The target is an MbcA/ParS/Xre antitoxin family protein from Paenibacillus.

Target sequence: MSDIYDIYGEKYNKDSWQKFVDIHQELYDPIDPLLKTKMSQTTIPKDIQIVLLAKLGEYTFQWIERTIPALDHQTPLSYLQTEQGTNALRAAIMRMPN

Starting nanobody (VHH), numbered sequentially along the chain: DVQLVESGGGLVQPGGSLRLSCAASGFFYSFFPMGWFRQAPGKEREFIGAISSSGGRTYYAISERGRFTISRDNSKNTLYLQMNSLRPEDTAVYYCAAAEFVAADIYRPSEYYYWGQGTLVTVSS

Predicted complex (target, then binder):
């Protein structure tokens, strides 16, 4: 379970992630500006902000602080503390079907 | 307070049908993938199937293929399980559950964050 950083990090592909972000841009663009402003005040990287608001809307602000079984029972926010963890989180987000 | 409340269980004859409902409240239901599980006496909780947050994708245990149908109505915060051609071995307590947005293995109970109390289904003559 501590190897989740390694497993997701190995699956992370920067080009695939950027295409994933681009796909979600259309869903992100019409989102309530107040949510975008609230999100911009977090430490979450902008590319991840776009995807999270597109997929989770305002639930994002609860989700980033919840302990999640698939993230080795850690929070998304804790993953964002390192570059390796951030890339692992990107990979994990891309695995989920809509 | 988060609640998942199953209903629709009861006694049904072999070959019969039953539709279970799961009413959700207290959380952002439409963003959660949902699952159905069951547990017979003396057995581990068994995966029946799951449905994506939008309802666009469904997953079924191989043993239940063709007899059970999962659906959801996000406008009513409700999850459904349609069970047809019921057999005595389907006798169990049936649970609905909500998984987090990121889940590694939707077949595993450990991926599910919220659980209902269960509804008993008995298939007997």
């Amino acid at each position: 379970m501590s190897d989740i950083y390694d497993i997701y990090g190995e699956k992370y592909n920067k080009d695939s992630w950027q295409k994933f972000v681009d796909i979600h841009q259309e869903l992100y663009d019409p989102i309530d500006p107040l949510l975008k402003t609230k999100m911009s005040q977090t430490t979450i990287p902008k590319d991840i902000q776009i995807v999270l608001l597109a997929k989770l809307g305002e639930y994002t602000f609860q989700w980033i602080e919840r302990t999640i079984p698939a993230l080795d029972h850690q929070t998304p926010l804790s993953y964002l503390q390192t570059e390796q963890g951030t890339n692992a989180l990107r990979a994990a987000i891309m695995r989920m079907p809509n | 307070d988060v609640q998942l409340v199953e209903s629709g269980g009861g006694l049904v004859q072999p070959g019969g049908s039953l539709r279970l409902s799961c009413a959700a409240s207290g959380f952002f239901y439409s963003f959660f993938p949902m699952g159905w599980f069951r547990q017979a006496p003396g057995k581990e909780r068994e995966f029946i199937g799951a449905i994506s947050s939008s309802g666009g994708r469904t997953y079924y245990a191989i043993s239940e293929r063709g007899r059970f149908t999962i659906s959801r109505d996000n406008s009513k915060n409700t999850l459904y399980l349609q069970m047809n051609s019921l057999r005595p071995e389907d006798t169990a307590v049936y649970y609905c559950a909500a998984a987090e947005f990121v889940a590694a293995d939707i077949y595993r109970p450990s991926e599910y964050y919220y659980w209902g109390q269960g509804t008993l289904v008995t298939v007997s003559s």

All structures and binding outcomes described here come from computational prediction, and none has been measured.

The first mutant, made with the starting nanobody as the template, carries Y59Q in CDR2, where the binder's tyrosine only grazes target P97. The binder bearing Y59Q is predicted to engage the target less tightly than the template does. No reliable binding pose emerges. So marginal a contact hardly explains the loss, although the aromatic ring may help support the shape of CDR2.

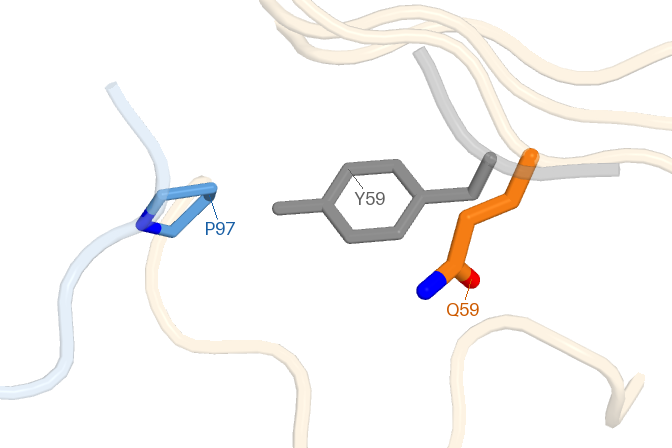
Binder mutation Y59Q near target P97, with the old side chain in gray, the new one in orange and target residues in blue. Dashes in these pictures mark polar contacts in a single prediction; the text counts only contacts that most of the models share.

P33M replaces a CDR1 proline that lightly brushes target M96. The predicted affinity conferred by P33M trails that of the template. The mutant cannot be placed on the target with confidence. Proline is compact and restricts the backbone, so a long, flexible methionine may loosen the loop or crowd its surroundings.

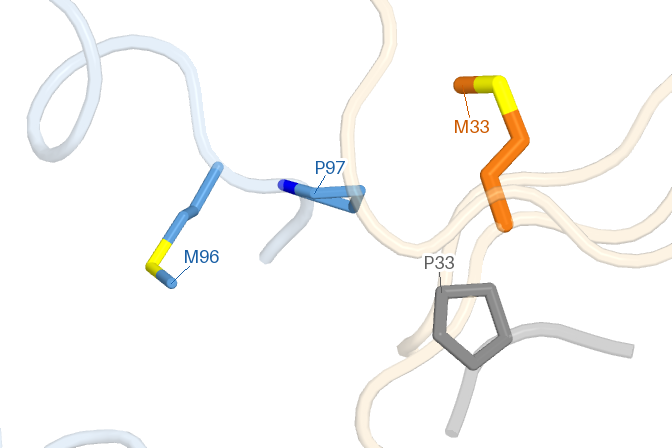
Binder mutation P33M, with target M96 and P97.

F31V alters a CDR1 phenylalanine that rests against target K55, L56 and Y59. After F31V, the binder is expected to hold on to the target more tightly than the template does. Valine keeps the contacts with L56 and Y59 but gives up K55. Elsewhere, binder A104 gains target A70, while binder F28 and V102 lose target Q62 and M96, respectively. A smaller hydrophobic group may let the loops settle more comfortably against this helical surface. The F31V mutant becomes the template.

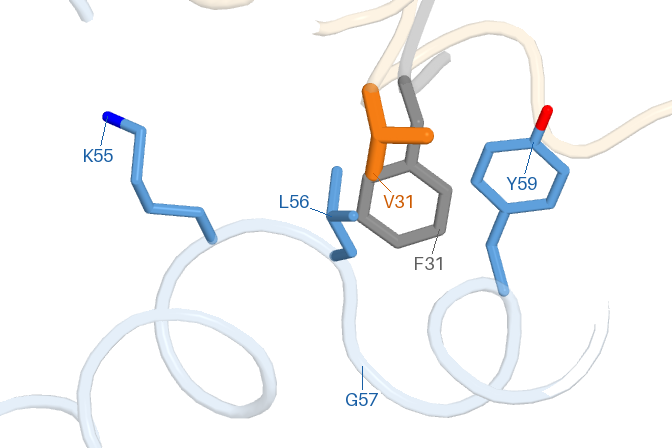
Binder mutation F31V, with target K55, L56, G57 and Y59.

F28V changes another CDR1 phenylalanine, which lies against target E58 and Y59. In the F28V variant, modelled recognition of the target is poorer than in the template. Valine makes no lasting target contact, probably because it is too short to span the gap that the ring bridges.

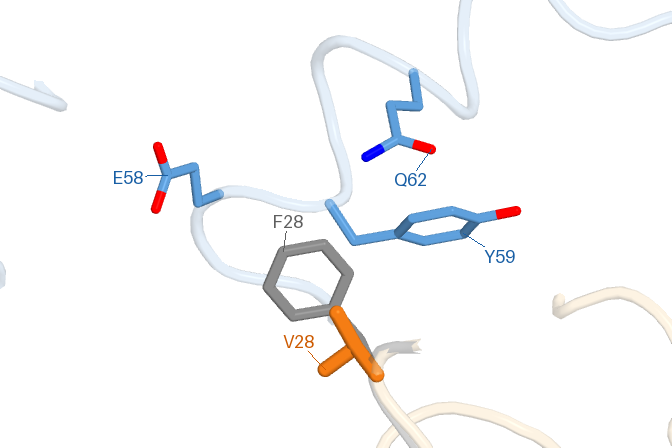
Binder mutation F28V, with target E58, Y59 and Q62.

A104Q falls in CDR3, where alanine touches target A70 and forms a backbone hydrogen bond to target R95. Against the target, the A104Q form is predicted to perform worse than the template. Glutamine hydrogen-bonds to target Y8 and contacts Y8, A70 and R95, and binder E100 gains a hydrogen bond to target W63. However, the backbone bond to R95 disappears, and binder V102 loses target I93. The added contacts apparently do not repay the loss of this anchoring and hydrophobic packing.

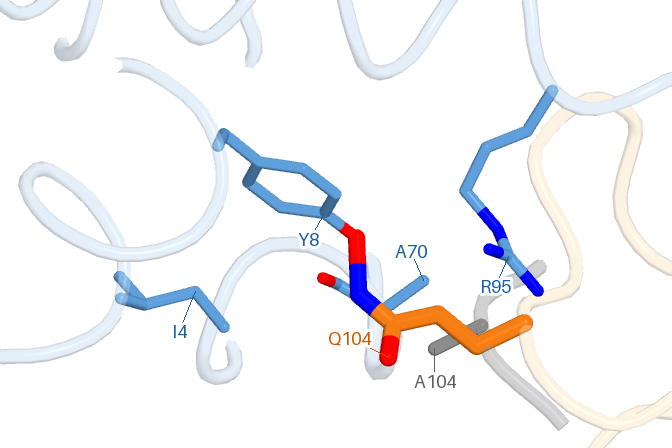
Binder mutation A104Q, with target I4, Y8, A70 and R95.

S52H replaces a CDR2 serine that hydrogen-bonds to the backbone of N98, the target's C-terminal residue. Relative to the template, S52H greatly weakens the predicted association with the target. The model finds no dependable pose. A small hydroxyl can approach a backbone closely, whereas an imidazole ring probably cannot fit the same space or reproduce the bond.

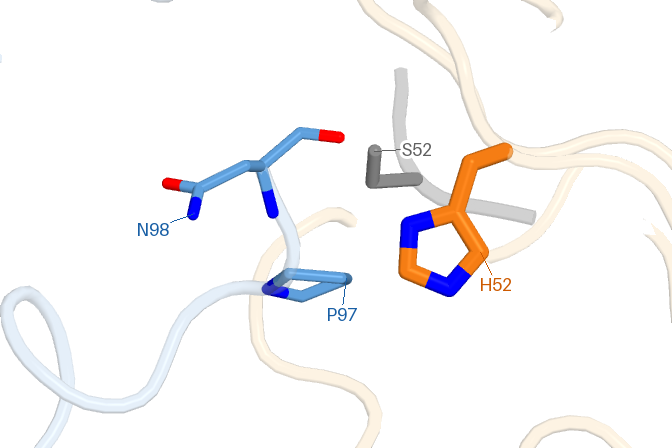
Binder mutation S52H, with target P97 and N98.

A104L returns to the CDR3 alanine that contacts target A70 and R95. The binder bearing A104L is computed to engage the target about as tightly as the template does. Leucine preserves both the A70 contact and the backbone bond to R95, and adds packing against target Y8 without evident benefit. Size alone is therefore unlikely to explain the glutamine result, which may instead reflect polarity or the lost backbone bond. The template retains alanine.

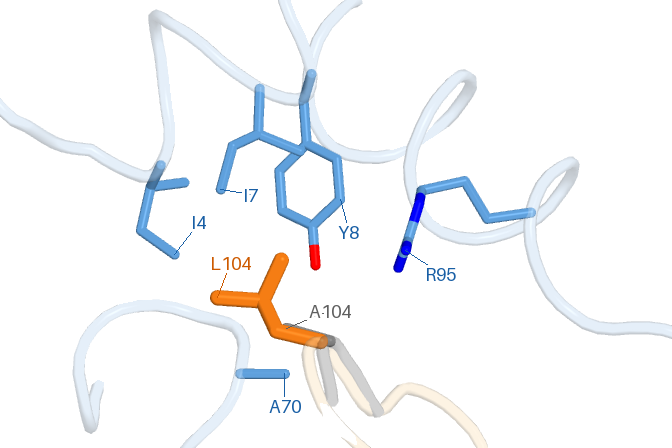
Binder mutation A104L, with target I4, I7, Y8, A70 and R95.

F101E alters a CDR3 phenylalanine nestled among target K55, L56, W63 and I93. The computed affinity conferred by F101E falls far below that of the template. No bound arrangement is predicted with confidence. The likely cause is that glutamate removes a broad nonpolar surface and brings a charge into a largely hydrophobic site, a cost that nearby K55 does not appear to offset.

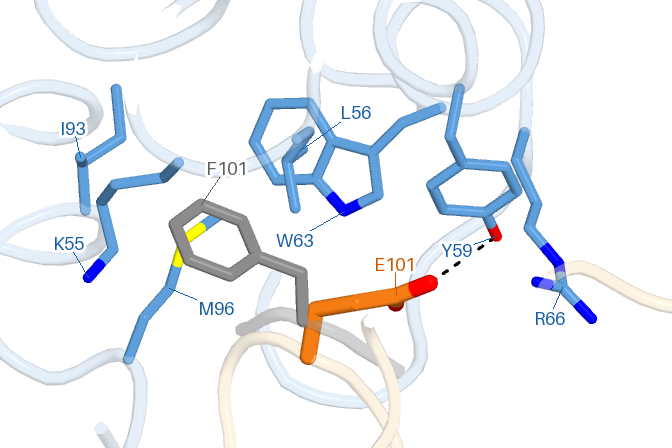
Binder mutation F101E, with target residues including K55, L56, W63 and I93.

F32I changes the CDR1 phenylalanine whose packing partner is target Y59. After F32I, the binder is predicted to hold on to the target far more loosely than the template does. Its placement on the target becomes uncertain. Isoleucine is also hydrophobic, which suggests that the flat aromatic shape matters, either for meeting the tyrosine or for organizing the binder's own loops.

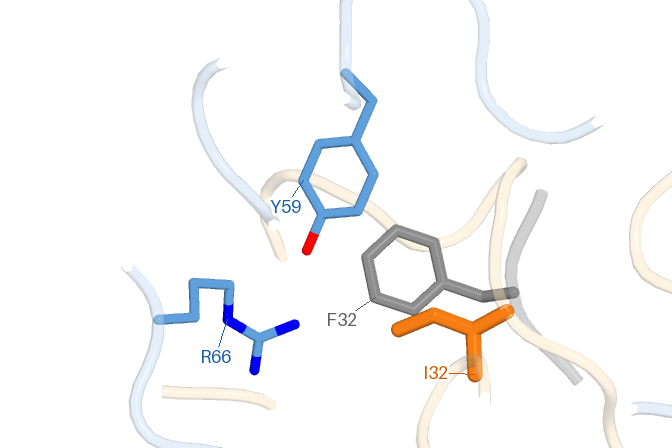
Binder mutation F32I, with target Y59 and R66.

F28T puts threonine in place of the CDR1 ring that contacts target E58 and Y59. In the F28T variant, predicted recognition of the target is poorer than in the template. Like valine, threonine maintains no contact with the target. The two are similar in shape but differ in polarity, so insufficient reach is the likely shared problem.

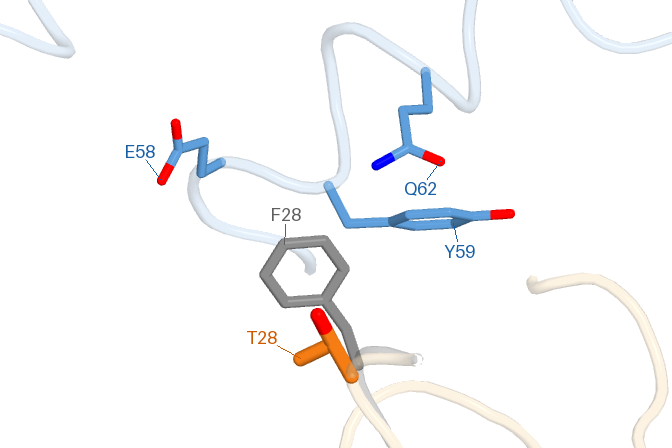
Binder mutation F28T, with target E58, Y59 and Q62.

R57N replaces a CDR2 arginine that leans on target P97. Against the target, the R57N form is expected to perform on a par with the template. Asparagine trades that packing for a hydrogen bond to the backbone of target N98, and binder E100 gains one to target W63. These changes seem to balance, and the positive charge appears dispensable. The mutation is not carried forward.

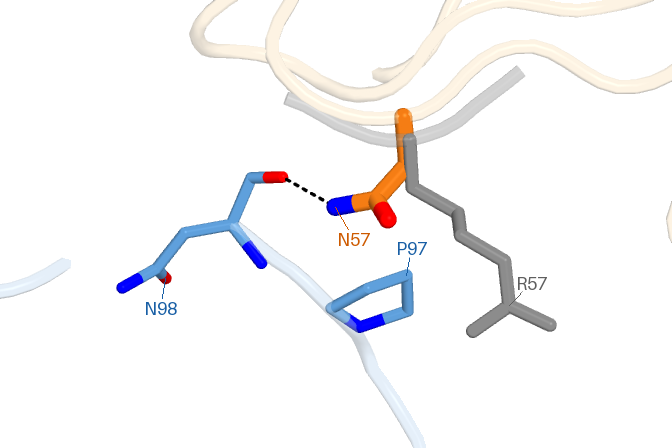
Binder mutation R57N, with target P97 and N98.

F28Y adds a hydroxyl to the CDR1 ring beside target E58 and Y59. Relative to the template, F28Y leaves the modelled association essentially unchanged. Tyrosine keeps both packing contacts and adds a hydrogen bond to E58, which may gain little because water competes for the same groups. Together with the valine and threonine mutants, this points to the aromatic ring as the useful feature. The template keeps phenylalanine.

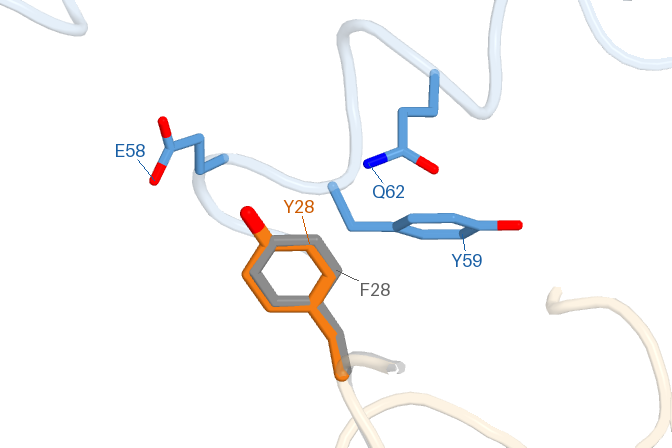
Binder mutation F28Y, with target E58, Y59 and Q62.

V102R alters a CDR3 valine that sits against target W63, A92 and I93. The binder bearing V102R is predicted to engage the target far less tightly than the template does. No trustworthy pose is obtained. Arginine is probably too long for this nonpolar patch, and burying its charge there would be costly.

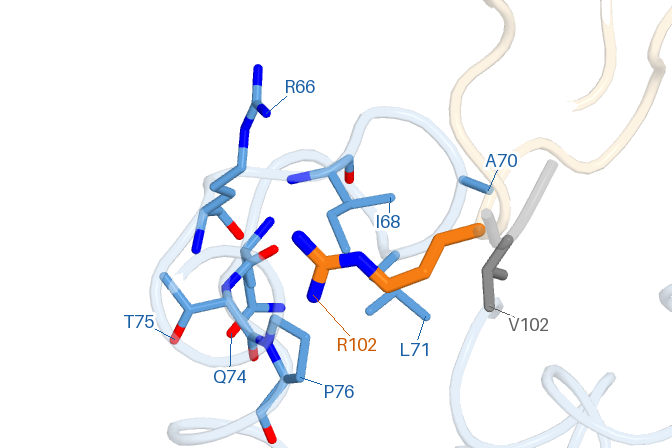
Binder mutation V102R laid onto the template's pose, with target residues including R66, I68, A70 and L71.

Y114G removes a CDR3 side chain that hydrogen-bonds to target R66. The expected affinity conferred by Y114G trails that of the template. Glycine has no persistent target contact, and a new salt bridge between binder D1 and target R66 apparently does not compensate. Greater backbone flexibility may add to the cost of the missing bond.

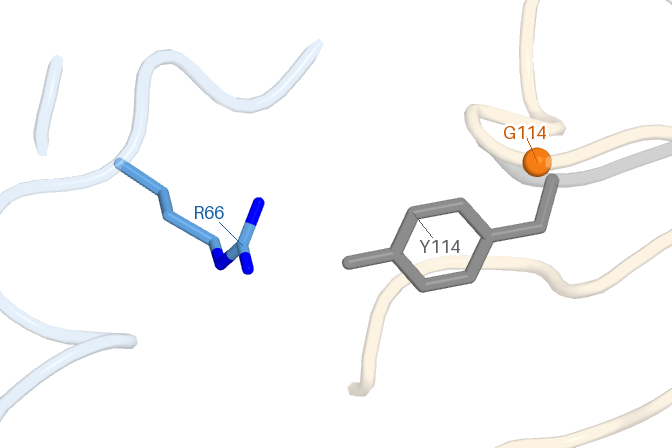
Binder mutation Y114G, with target R66.

E100D shortens a CDR3 glutamate that hydrogen-bonds to target Y59, forms a salt bridge with target R66 and touches target I68. After E100D, the binder is computed to hold on to the target more tightly than the template does. Aspartate keeps the I68 contact and hydrogen-bonds to target W63, while the links to Y59 and R66 are lost, as is the contact of binder A104 with target A70. The shorter acid may seat the loop better, but the contacts do not fully explain the gain, since a bond to W63 also appears in the A104Q and R57N mutants. F31V+E100D becomes the template.

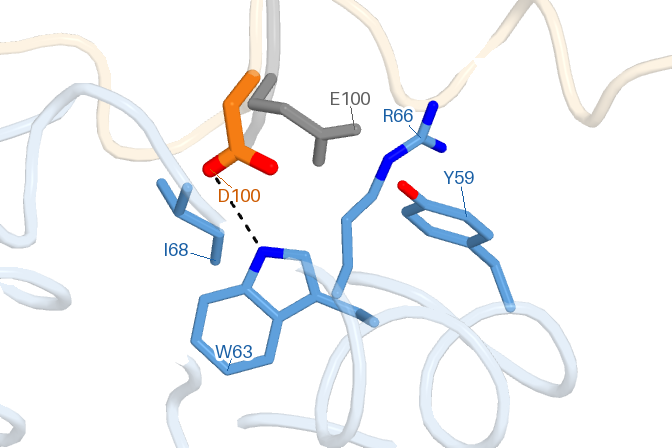
Binder mutation E100D, with target Y59, W63, R66 and I68.

S54R replaces another CDR2 serine that hydrogen-bonds to the backbone of target N98. In the S54R variant, predicted recognition of the target is better than in the template. Arginine lies against N98 and hydrogen-bonds to the backbone of target K55. In addition, binder S52 now touches target M96, and binder G56 forms a backbone-to-backbone hydrogen bond with N98. The long side chain plausibly bridges the target's helix and C-terminus, helping CDR2 fit more closely. The mutation is retained.

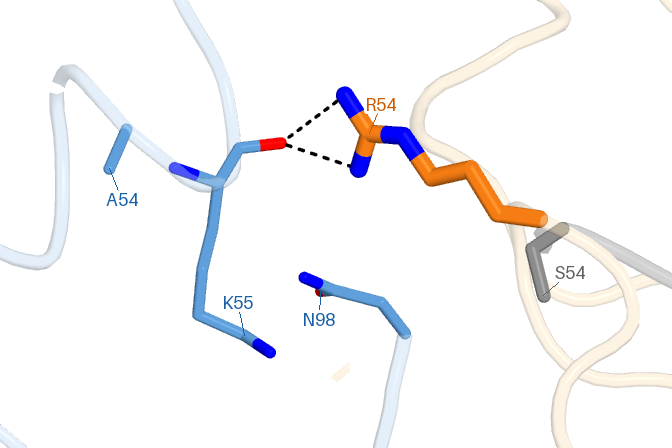
Binder mutation S54R, with target A54, K55 and N98.

The best design in the series is F31V+S54R+E100D, which has a confidently modelled interface and is predicted to bind far better than the starting nanobody.

Final sequence: DVQLVESGGGLVQPGGSLRLSCAASGFFYSVFPMGWFRQAPGKEREFIGAISSRGGRTYYAISERGRFTISRDNSKNTLYLQMNSLRPEDTAVYYCAAADFVAADIYRPSEYYYWGQGTLVTVSS

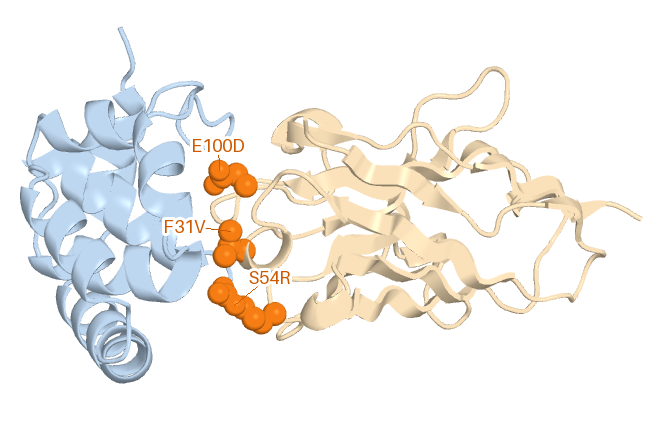
The whole final complex, with the target in pale blue, the binder in pale orange and the side chains introduced by F31V+S54R+E100D as orange spheres.

For this target, the predictions favor a hydrophobic CDR3 center, with aromatic F101 and compact V102 covering target L56, W63, A92 and I93. Beside them, aspartate is preferred to glutamate at binder position 100, and Y114 supplies a hydrogen bond to target R66. Around target Y59, CDR1 fares best with aromatic rings at 28 and 32 and the smaller valine at 31. At the target's C-terminus, the favored binder residues are proline at 33, a small serine at 52 and a long arginine at 54, with tyrosine kept at 59. Binder position 57 tolerates asparagine, and 104 accepts alanine or leucine.

The predictions argue most strongly against charged residues at binder positions 101 and 102, a bulky residue at 52 and loss of the ring at 32. They also disfavor short side chains at 28, methionine at 33, glutamine at 59 or 104, and glycine at 114. Overall, they favor side chains whose size and shape suit the site over those that merely add contacts.